Fitting a two-helix minibinder to a Gins51 protein

The target is a Gins51 C-terminal domain-containing protein from the TACK group of archaea. Its helices present a long strip of leucine, isoleucine and methionine, interrupted and bordered by charged side chains. A binder has to cover that greasy surface without stranding the charges, which give up water at a cost.

Target sequence: MENGFYEEAKKLIARMREEAERSSDVMAEILRREADICEELLSKIARIRALKRIIAGTLNEAPEDERRAIEGRKEEIKVEKRRRLAQVMFIKSAPSIVGEDLKVYGPFKAGDVALMPRANAEALEKKGIVEVVD

Starting binder, 70 residues: MYEEELEEEEEEVEELVEPREPLKEMFKEYLAAKAKSGDPGSKPEVKVAKDYMEAIDKFWAKMLELVFFP

In silico complex, binder last:
């Protein structure tokens, strides 16, 4: 039902727009407006269902439409991941390292400022190589 | 955080209900005017419009159920 529901809804929306092309000006406007509202509602429903699944820890079981609806939140999720990064100032020089994110950081000289995963920054701070300047 | 986002999205659904009600009334008034005209060419258009209105109502009822169903 879940995947079939979204597909049926999309078919209804498409049929409304197709019928609008065959209709008088007044009827066409009404159908287009209804199709637009229904399409927006379908998008919001998919996002709402995806959010409920994230809260429940069941997003991996969600229909494709619901998983894709959370894609519009990738920018917000990226902002949250950036809060997991730490800004550091290097006290000592350091060679290139591979961070937890599998990216290469460095090499660095004393006085350099960099943004790196907080776990890596804290490890370097414990070694006296950097100072976290957040 | 996700709970706050969920509440916001649910409120936005209510915002879609508001503009739909006037549109639904326009639909009914248009159909009533066509029926009064007695124009034989309008009968197929009225049937098509009624069929879509019923489908749209079913769609909305199901969507609202999914919004508030756990």
């Amino acid at each position: 039902m879940e995947n079939g529901f979204y597909e049926e809804a999309k078919k209804l929306i498409a049929r409304m727009r197709e019928e609008a092309e065959r209709s008088s000006d007044v009827m066409a406007e009404i159908l287009r407006r209804e199709a637009d509202i229904c399409e927006e509602l379908l998008s919001k429903i998919a996002r709402i269902r995806a959010l409920k699944r994230i809260i429940a820890g069941t997003l991996n079981e969600a229909p494709e439409d619901e998983r894709r609806a959370i894609e519009g939140r990738k920018e917000e999720i990226k902002v949250e991941k950036r809060r997991r990064l730490a800004q550091v100032m290097f006290i000592k020089s350091a060679p290139s390292i591979v961070g937890e994110d599998l990216k290469v950081y460095g090499p660095f000289k004393a006085g350099d400022v960099a943004l790196m995963p907080r776990a890596n920054a804290e490890a370097l701070e414990k070694k006296g190589i950097v100072e976290v300047v957040d | 955080m996700y709970e706050e986002e969920l509440e916001e999205e649910e409120e936005e659904v209510e915002e879609l209900v508001e503009p739909r009600e006037p549109l639904k009334e326009m639909f009914k008034e248009y159909l009533a005017a066509k029926a009064k005209s007695g124009d034989p060419g309008s009968k197929p258009e009225v049937k098509v419009a009624k069929d879509y209105m019923e489908a749209i109502d079913k769609f909305w009822a199901k969507m609202l159920e999914l919004v508030f169903f756990p």

All structures here are computed, and each change in binding reflects how a structure prediction model scores the variant's interface, with nothing measured. A script picks the substitutions, always in the binder, and each design is compared with the parent, the best design up to that point.

1. With p.Glu10Phe and p.Glu12Gln, the design scores level with the parent, which stays. Both sites lie in the binder's first helix. Phe10 rests against target Ile48, which the glutamate only grazed, while Gln12 trades a salt bridge to target Lys44 for a hydrogen bond. Extra nonpolar contact and a weaker polar link may cancel, or neither may matter much.

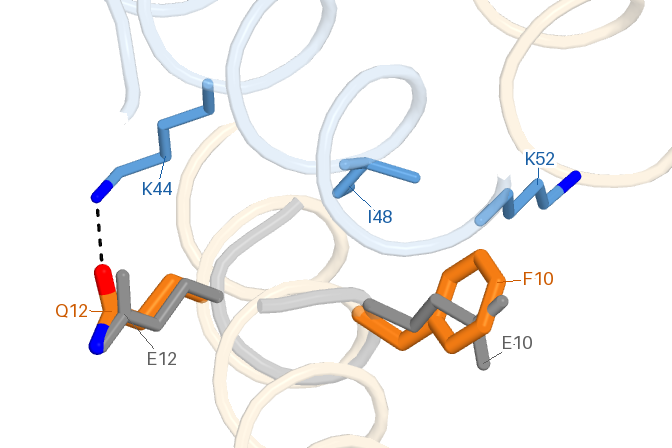
Binder p.Glu10Phe and p.Glu12Gln beside target Lys44, Ile48 and Lys52, with old side chains gray, new ones orange and target residues blue. Dashes in these pictures mark polar contacts in a single prediction; only those that persist from model to model count as bonds in the text.

2. Reversing two charges in the binder's N-terminal loop, p.Glu3Arg and p.Glu5Arg, has no clear effect in silico, and neither is kept. Arg3 still lies against target Ile55. Arg5 keeps its contact with target Leu51 but loses the salt bridge to target Arg73, suggesting that this ion pair contributes little.

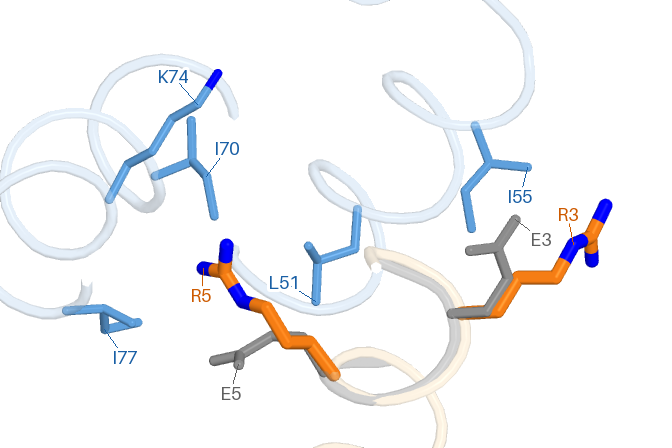
Binder p.Glu3Arg and p.Glu5Arg near target Leu51 and Ile55, with the old binder laid onto the new pose.

3. The pair p.Glu5Thr and p.Glu12Asp is expected to leave affinity about unchanged, so the parent stands. Thr5 touches target Leu51 and Ile77, giving up target Arg73. Asp12, though a carbon shorter than glutamate, still forms the salt bridge with target Lys44.

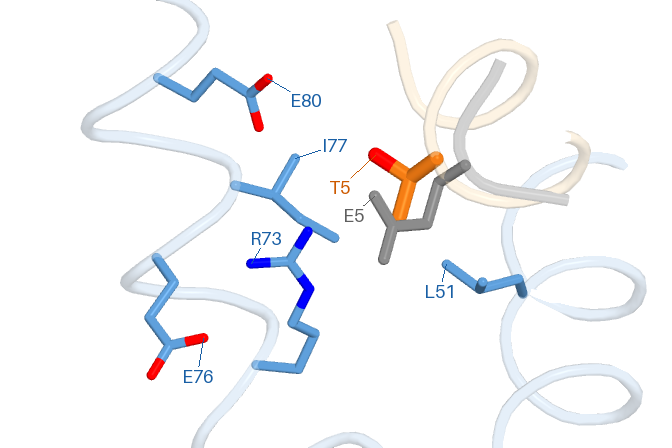
Binder p.Glu5Thr with target Leu51, Arg73 and Ile77.

4. Combining p.Glu5Met with p.Phe68Trp gives another tie by the score, and both are dropped. Met5 lies against target Leu51 and Arg73 without pairing charges. At the end of the binder's second helix, Trp68 merely brushes target Lys52, as phenylalanine did, so the bigger ring finds little to cover.

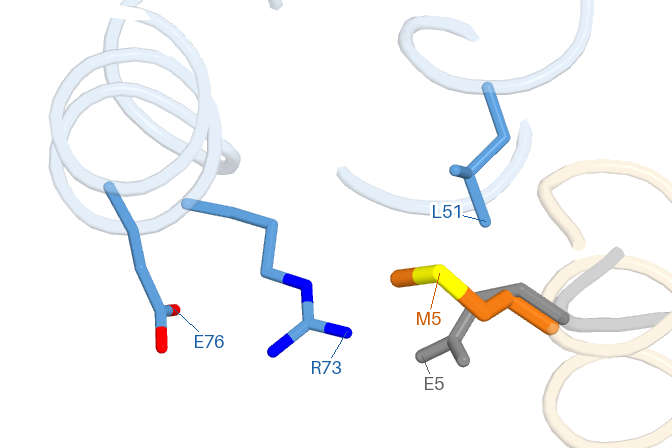
Binder p.Glu5Met with target Leu51, Arg73 and Glu76.

5. The design carrying p.Arg20Asn and p.Phe69Ala outperforms the parent in silico and replaces it. In the first helix, Asn20 gives up arginine's salt bridge to target Glu34, and binder Trp60 now hydrogen-bonds to that glutamate. In the C-terminal tail, Ala69 keeps the backbone hydrogen bonds to target Arg49 and Lys52, and binder Pro70 adds one to Arg49. The tail may settle better without the ring, but the credit cannot be divided between the substitutions.

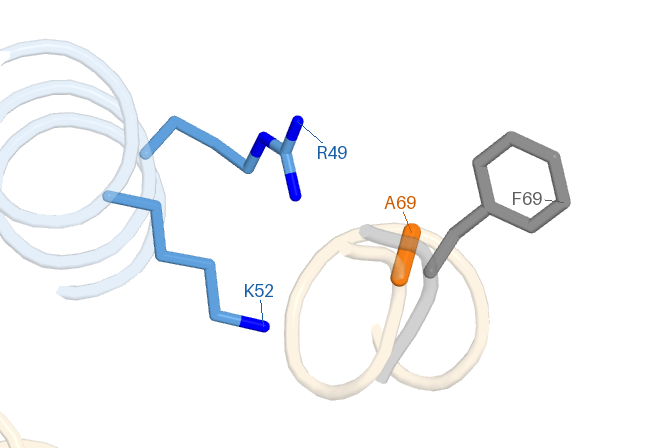
Binder p.Phe69Ala with target Arg49 and Lys52.

6. Together, p.Phe27Glu and p.Met63Lys are expected to reduce affinity sharply and are discarded. The model cannot place this variant with confidence. In the parent, first-helix Phe27 covers target Met27 and Ile30, and second-helix Met63 covers target Leu41 and Ile45. Putting charges against these nonpolar patches is the likely problem, though either substitution could be responsible.

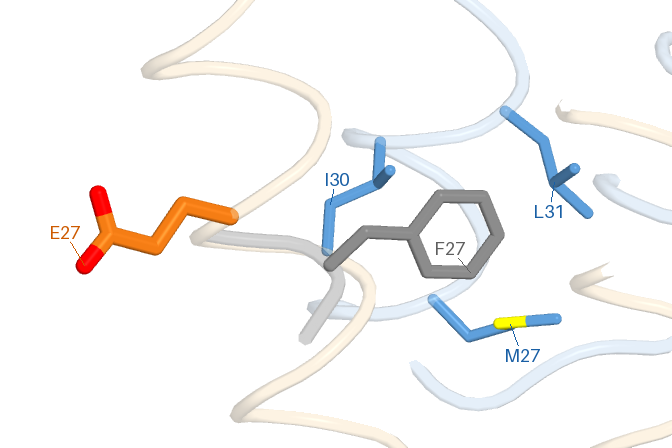
Binder p.Phe27Glu near target Met27, Ile30 and Leu31, with the variant laid onto the parent's pose.

7. Next come p.Glu5Asn and p.Val67Ala, which prove neutral by the score and are left behind. Asn5 retains only target Leu51. Near the end of the second helix, Ala67 loses valine's contact with target Ile48 but preserves the backbone hydrogen bond to target Lys52, which needs no particular side chain.

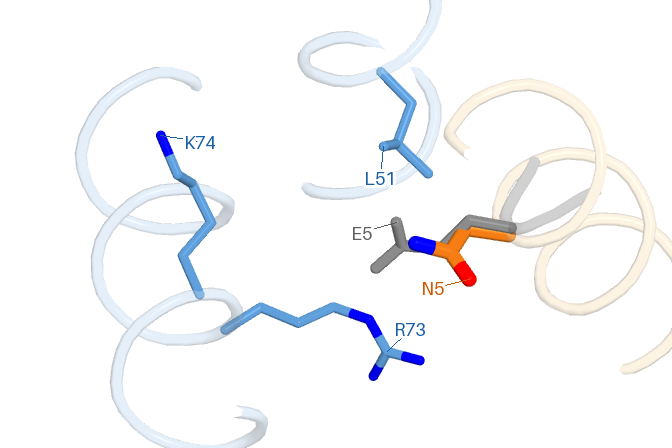
Binder p.Glu5Asn with target Leu51, Arg73 and Lys74.

8. Introducing two methionines, p.Leu23Met and p.Ala55Met, yields a design that underperforms in silico, so the parent remains. In the first helix, Leu23 touched target Ile30, Arg33 and Glu34, whereas Met23 reaches only Arg33. In the second, Met55 meets target Leu12 just as alanine did. Binder Tyr30 and Tyr52 lose hydrogen bonds to target Ser24 and the target Arg15 backbone, respectively, hinting that the longer side chains disturb the surrounding fit.

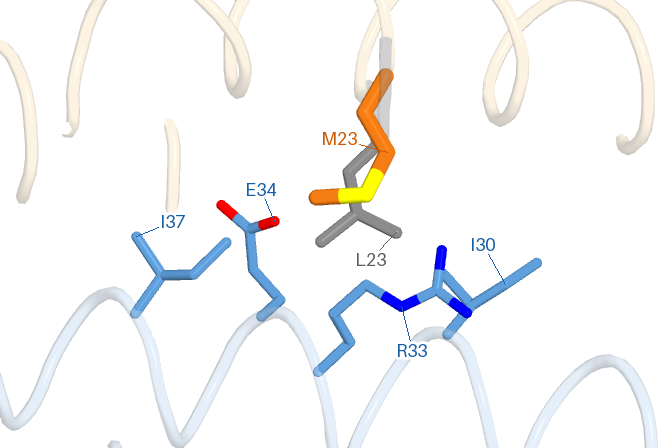
Binder p.Leu23Met with target Ile30, Arg33, Glu34 and Ile37.

9. For p.Glu12Ala with p.Asn20Arg, predicted affinity holds steady, and the parent is retained. Ala12 touches target Lys44 without a salt bridge. The restored Arg20 pairs with target Glu34 again, while binder Trp60 loses its hydrogen bond there. Glu34 seems equally well served by either partner, which hints that the tail mattered more in design 5.

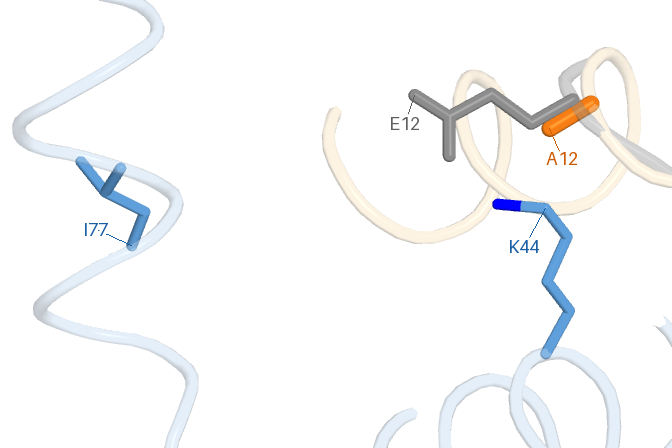
Binder p.Glu12Ala with target Lys44 and Ile77.

10. Two second-helix substitutions, p.Glu45Lys and p.Trp60Phe, are expected to enhance affinity, and both pass into a new parent. Lys45 replaces a hydrogen bond to target Ser24 with a salt bridge to Asp25 in a target loop. Phe60 stays on target Leu41 but releases target Glu34 and Ile37, while binder Val17 also comes to rest on Leu41. Better charge matching, a more compact ring or both could explain the gain.

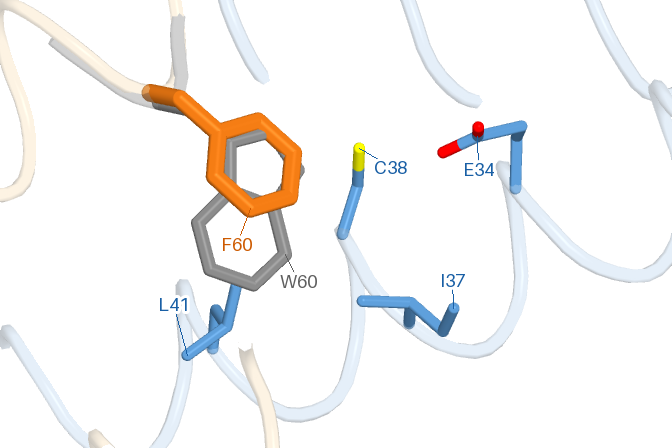
Binder p.Trp60Phe with target Glu34, Ile37, Cys38 and Leu41.

11. In the first helix, p.Leu16Ile and p.Pro19Leu neither help nor hurt in the prediction, and go no further. Ile16 covers the same target Glu40, Leu41 and Lys44 as leucine. Leu19, like the proline, only skims target Ile37, so the interface changes little.

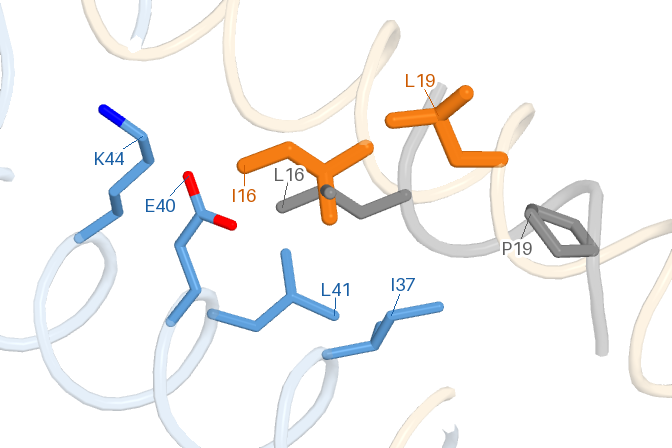
Binder p.Leu16Ile and p.Pro19Leu with target Ile37, Glu40, Leu41 and Lys44.

12. With two added lysines, p.Glu10Lys and p.Pro70Lys, the design is inferior by the score and is set aside. In this parent, binder Glu10 touches target Ile48 and forms a salt bridge with target Lys52; Lys10 instead brings like charges together. Binder residues 69 and 70 also lose their backbone hydrogen bonds to target Arg49. Both changes plausibly cost something on this positively charged patch.

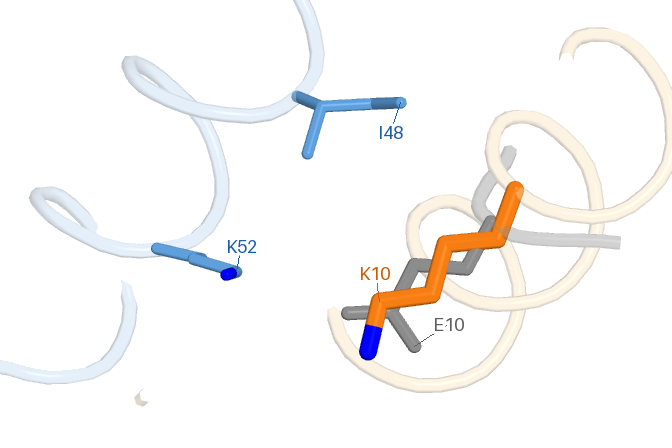
Binder p.Glu10Lys with target Ile48 and Lys52.

13. The substitutions p.Glu9Leu and p.Ala69Glu perform on a par with the parent in silico and are not adopted. First-helix Leu9 sheds salt bridges to target Lys44 and Arg47 but lies against target Arg47 and Ile48, perhaps compensating with nonpolar contact. Glu69 makes the same backbone hydrogen bonds as alanine.

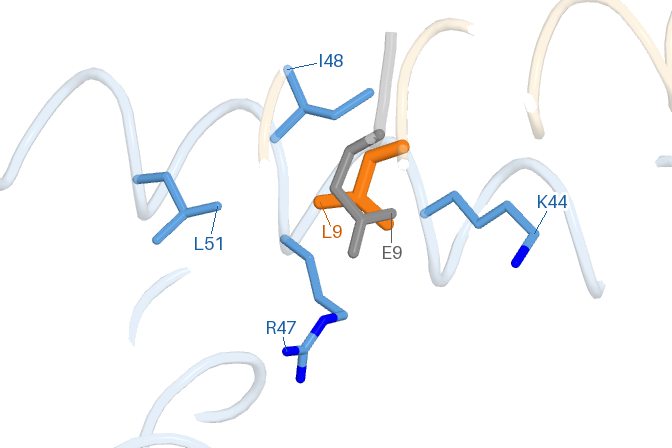
Binder p.Glu9Leu with target Lys44, Arg47, Ile48 and Leu51.

14. Near the C-terminus, p.Leu66Gly and p.Pro70Ser are expected to hurt badly, and the parent is kept. Gly66 retains a backbone hydrogen bond to target Arg49 but leaves target Phe5 and Ile45 without leucine's cover. Ser70 loses proline's backbone bond to Arg49. Glycine also tends to loosen helices, so lost packing and a floppier tail may compound each other.

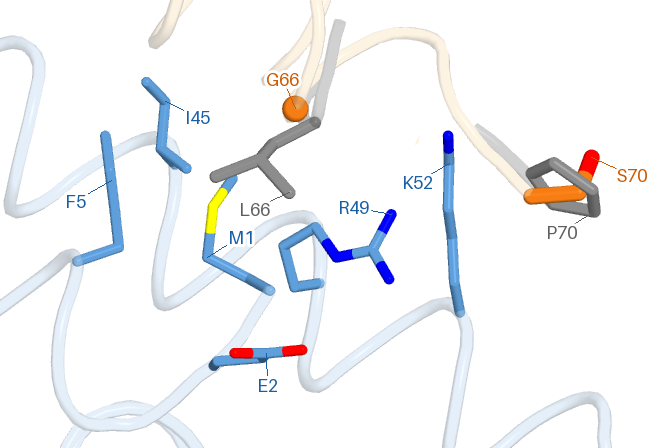
Binder p.Leu66Gly and p.Pro70Ser with target Phe5, Ile45, Arg49 and Lys52.

15. Carrying p.Leu6Phe and p.Leu23Val, the design is superior by the score and becomes the parent. Leu6 sat against target Ile48, Leu51 and Lys52, yet Phe6 has no consistent partner. Binder Tyr2 leaves target Leu51, Ile54 and Ile55 for Ala94 and Pro95 in a target loop. Val23 keeps target Glu34 and exchanges target Arg33 for Ile37, while binder Met26 takes up Arg33 and binder Tyr30 gains target Ile30. The benefit may come from the relocated N-terminus, the repacking around valine, or both.

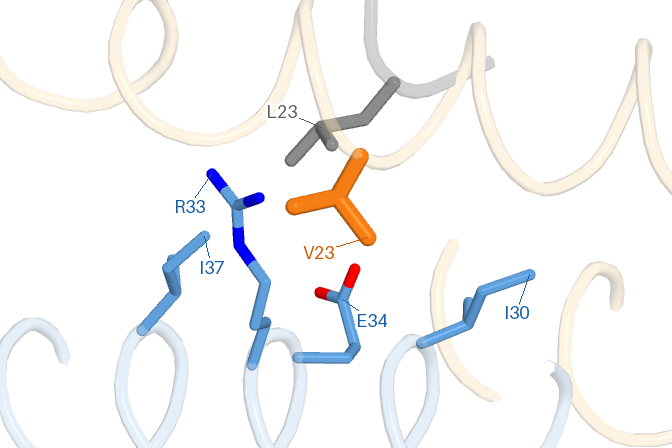
Binder p.Leu23Val with target Ile30, Arg33, Glu34 and Ile37, the old binder laid onto the new pose.

16. Pairing p.Glu3Arg with p.Phe6Ile underperforms by a wide margin in silico, and neither is retained. Where Glu3 and Phe6 had no stable contacts, Arg3 grazes target Ile55 and Ile6 settles on target Leu51 and Lys52. Binder Tyr2 returns to its earlier site, while binder Val23 and Met26 lose target Ile37 and Arg33, respectively. An aliphatic residue at position 6 may favor the older arrangement, although Arg3 could share the blame.

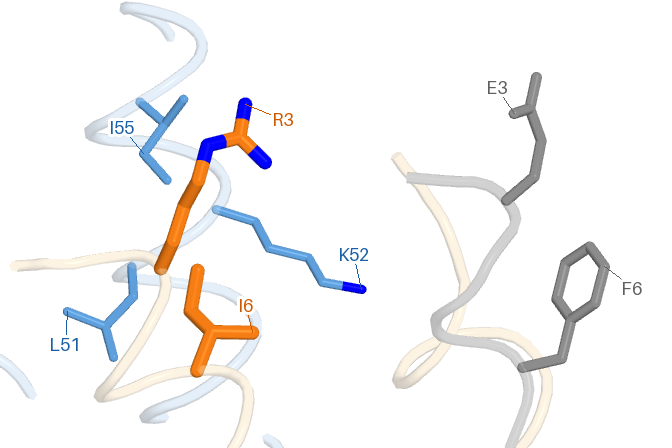
Binder p.Phe6Ile and p.Glu3Arg near target Leu51, Lys52 and Ile55, with the old binder laid onto the new pose.

17. Two loop substitutions, p.Tyr2Pro and p.Asp39Ser, are expected to reduce affinity greatly, so the parent stays. No reliable pose emerges. Tyr2 had rested on target Ala94 and Pro95, whereas Asp39, between the binder's helices, had no lasting target contact. Losing the aromatic ring is the more obvious explanation, but an effect of Ser39 on the binder's fold cannot be excluded.

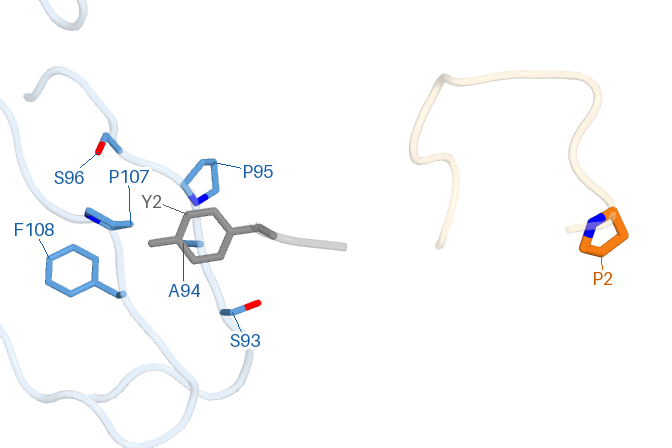
Binder p.Tyr2Pro near target Ala94, Pro95 and Phe108, with the variant laid onto the parent's pose.

18. The combination of p.Phe27Leu and p.Met63Gln is far inferior by the score and is rejected. Again the model finds no convincing placement. Binder Phe27 had covered target Met27, Ile30 and Leu31, and binder Met63 target Leu41 and Ile45. Neither replacement is charged, so charge alone seems not to explain the sensitivity seen in design 6. Leucine may be too small, or glutamine too polar.

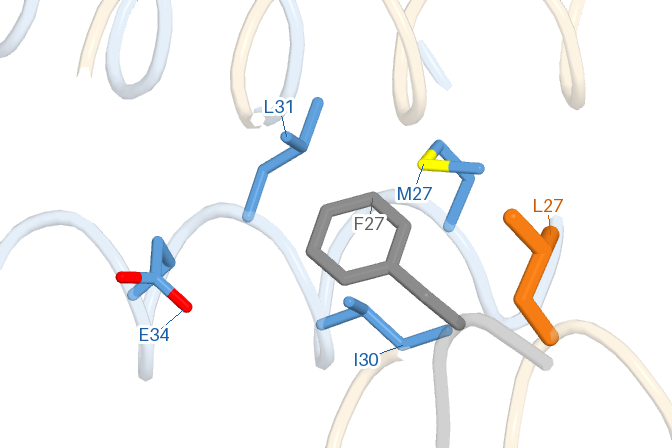
Binder p.Phe27Leu near target Met27, Ile30 and Leu31, with the variant laid onto the parent's pose.

19. In the second helix, p.Val48Ile and p.Phe59Ile are expected to hurt substantially, leaving the parent in place. Residue 48 moves from target Glu19 to target Met27. Ile59 keeps target Phe5 and Ala9 and gains target Leu12, but loses target Cys38 and Leu41. The pose shifts, and binder Phe27 slips off target Met27. A branched side chain may not span the two target helices as the ring did, though Ile48 could also drive the shift.

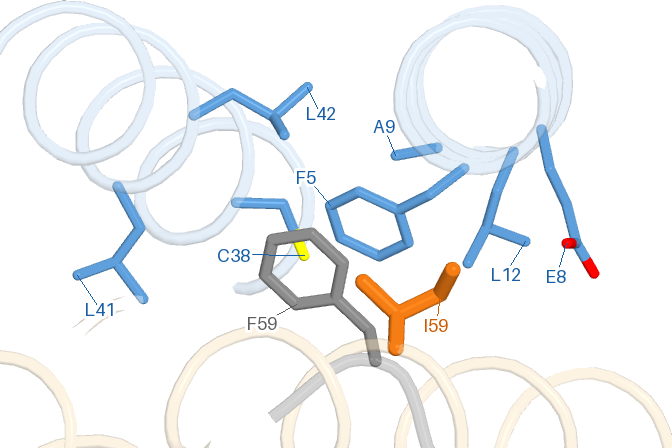
Binder p.Phe59Ile with target Phe5, Ala9, Leu12, Cys38 and Leu41.

Design 15 is the best overall, carrying p.Leu6Phe, p.Arg20Asn, p.Leu23Val, p.Glu45Lys, p.Trp60Phe and p.Phe69Ala. It far outperforms the starting binder in silico, and its interface is predicted with confidence.

Final sequence: MYEEEFEEEEEEVEELVEPNEPVKEMFKEYLAAKAKSGDPGSKPKVKVAKDYMEAIDKFFAKMLELVFAP

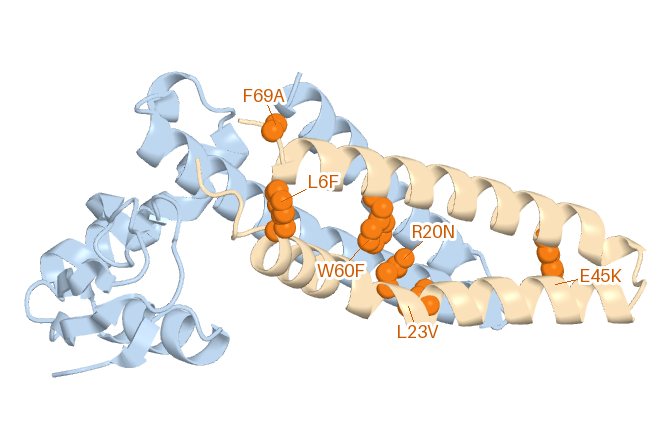
The final complex, with the target pale blue, the binder pale orange and side chains that differ from the start shown as orange spheres.

The predictions favor continuous nonpolar cover of this target's helices: an aromatic ring at binder position 27 over target Met27, Ile30 and Leu31, another at 59 between target Phe5 and Leu41, and long hydrophobic side chains at 63 and 66 over target Ile45. Binder Tyr30 and Tyr52 also make broad contacts, though neither is varied. Because substitutions come in pairs, each preference is an inference.

Around that core, the favored design has a compact valine at binder position 23, phenylalanine at 60, and lysines at 34 and 45 facing target Asp25. Its tail offers backbone hydrogen bonds to target Arg49 and Lys52, with proline at 70, and its N-terminus combines Phe6 with a Tyr2 that rests on the target's Ala94–Pro95 loop. Binder positions 5 and 12 tolerate varied chemistry in the parents tested. The predictions argue against polar or smaller residues in the core, added positive charge near target Arg49 and Lys52, and the removal of Tyr2.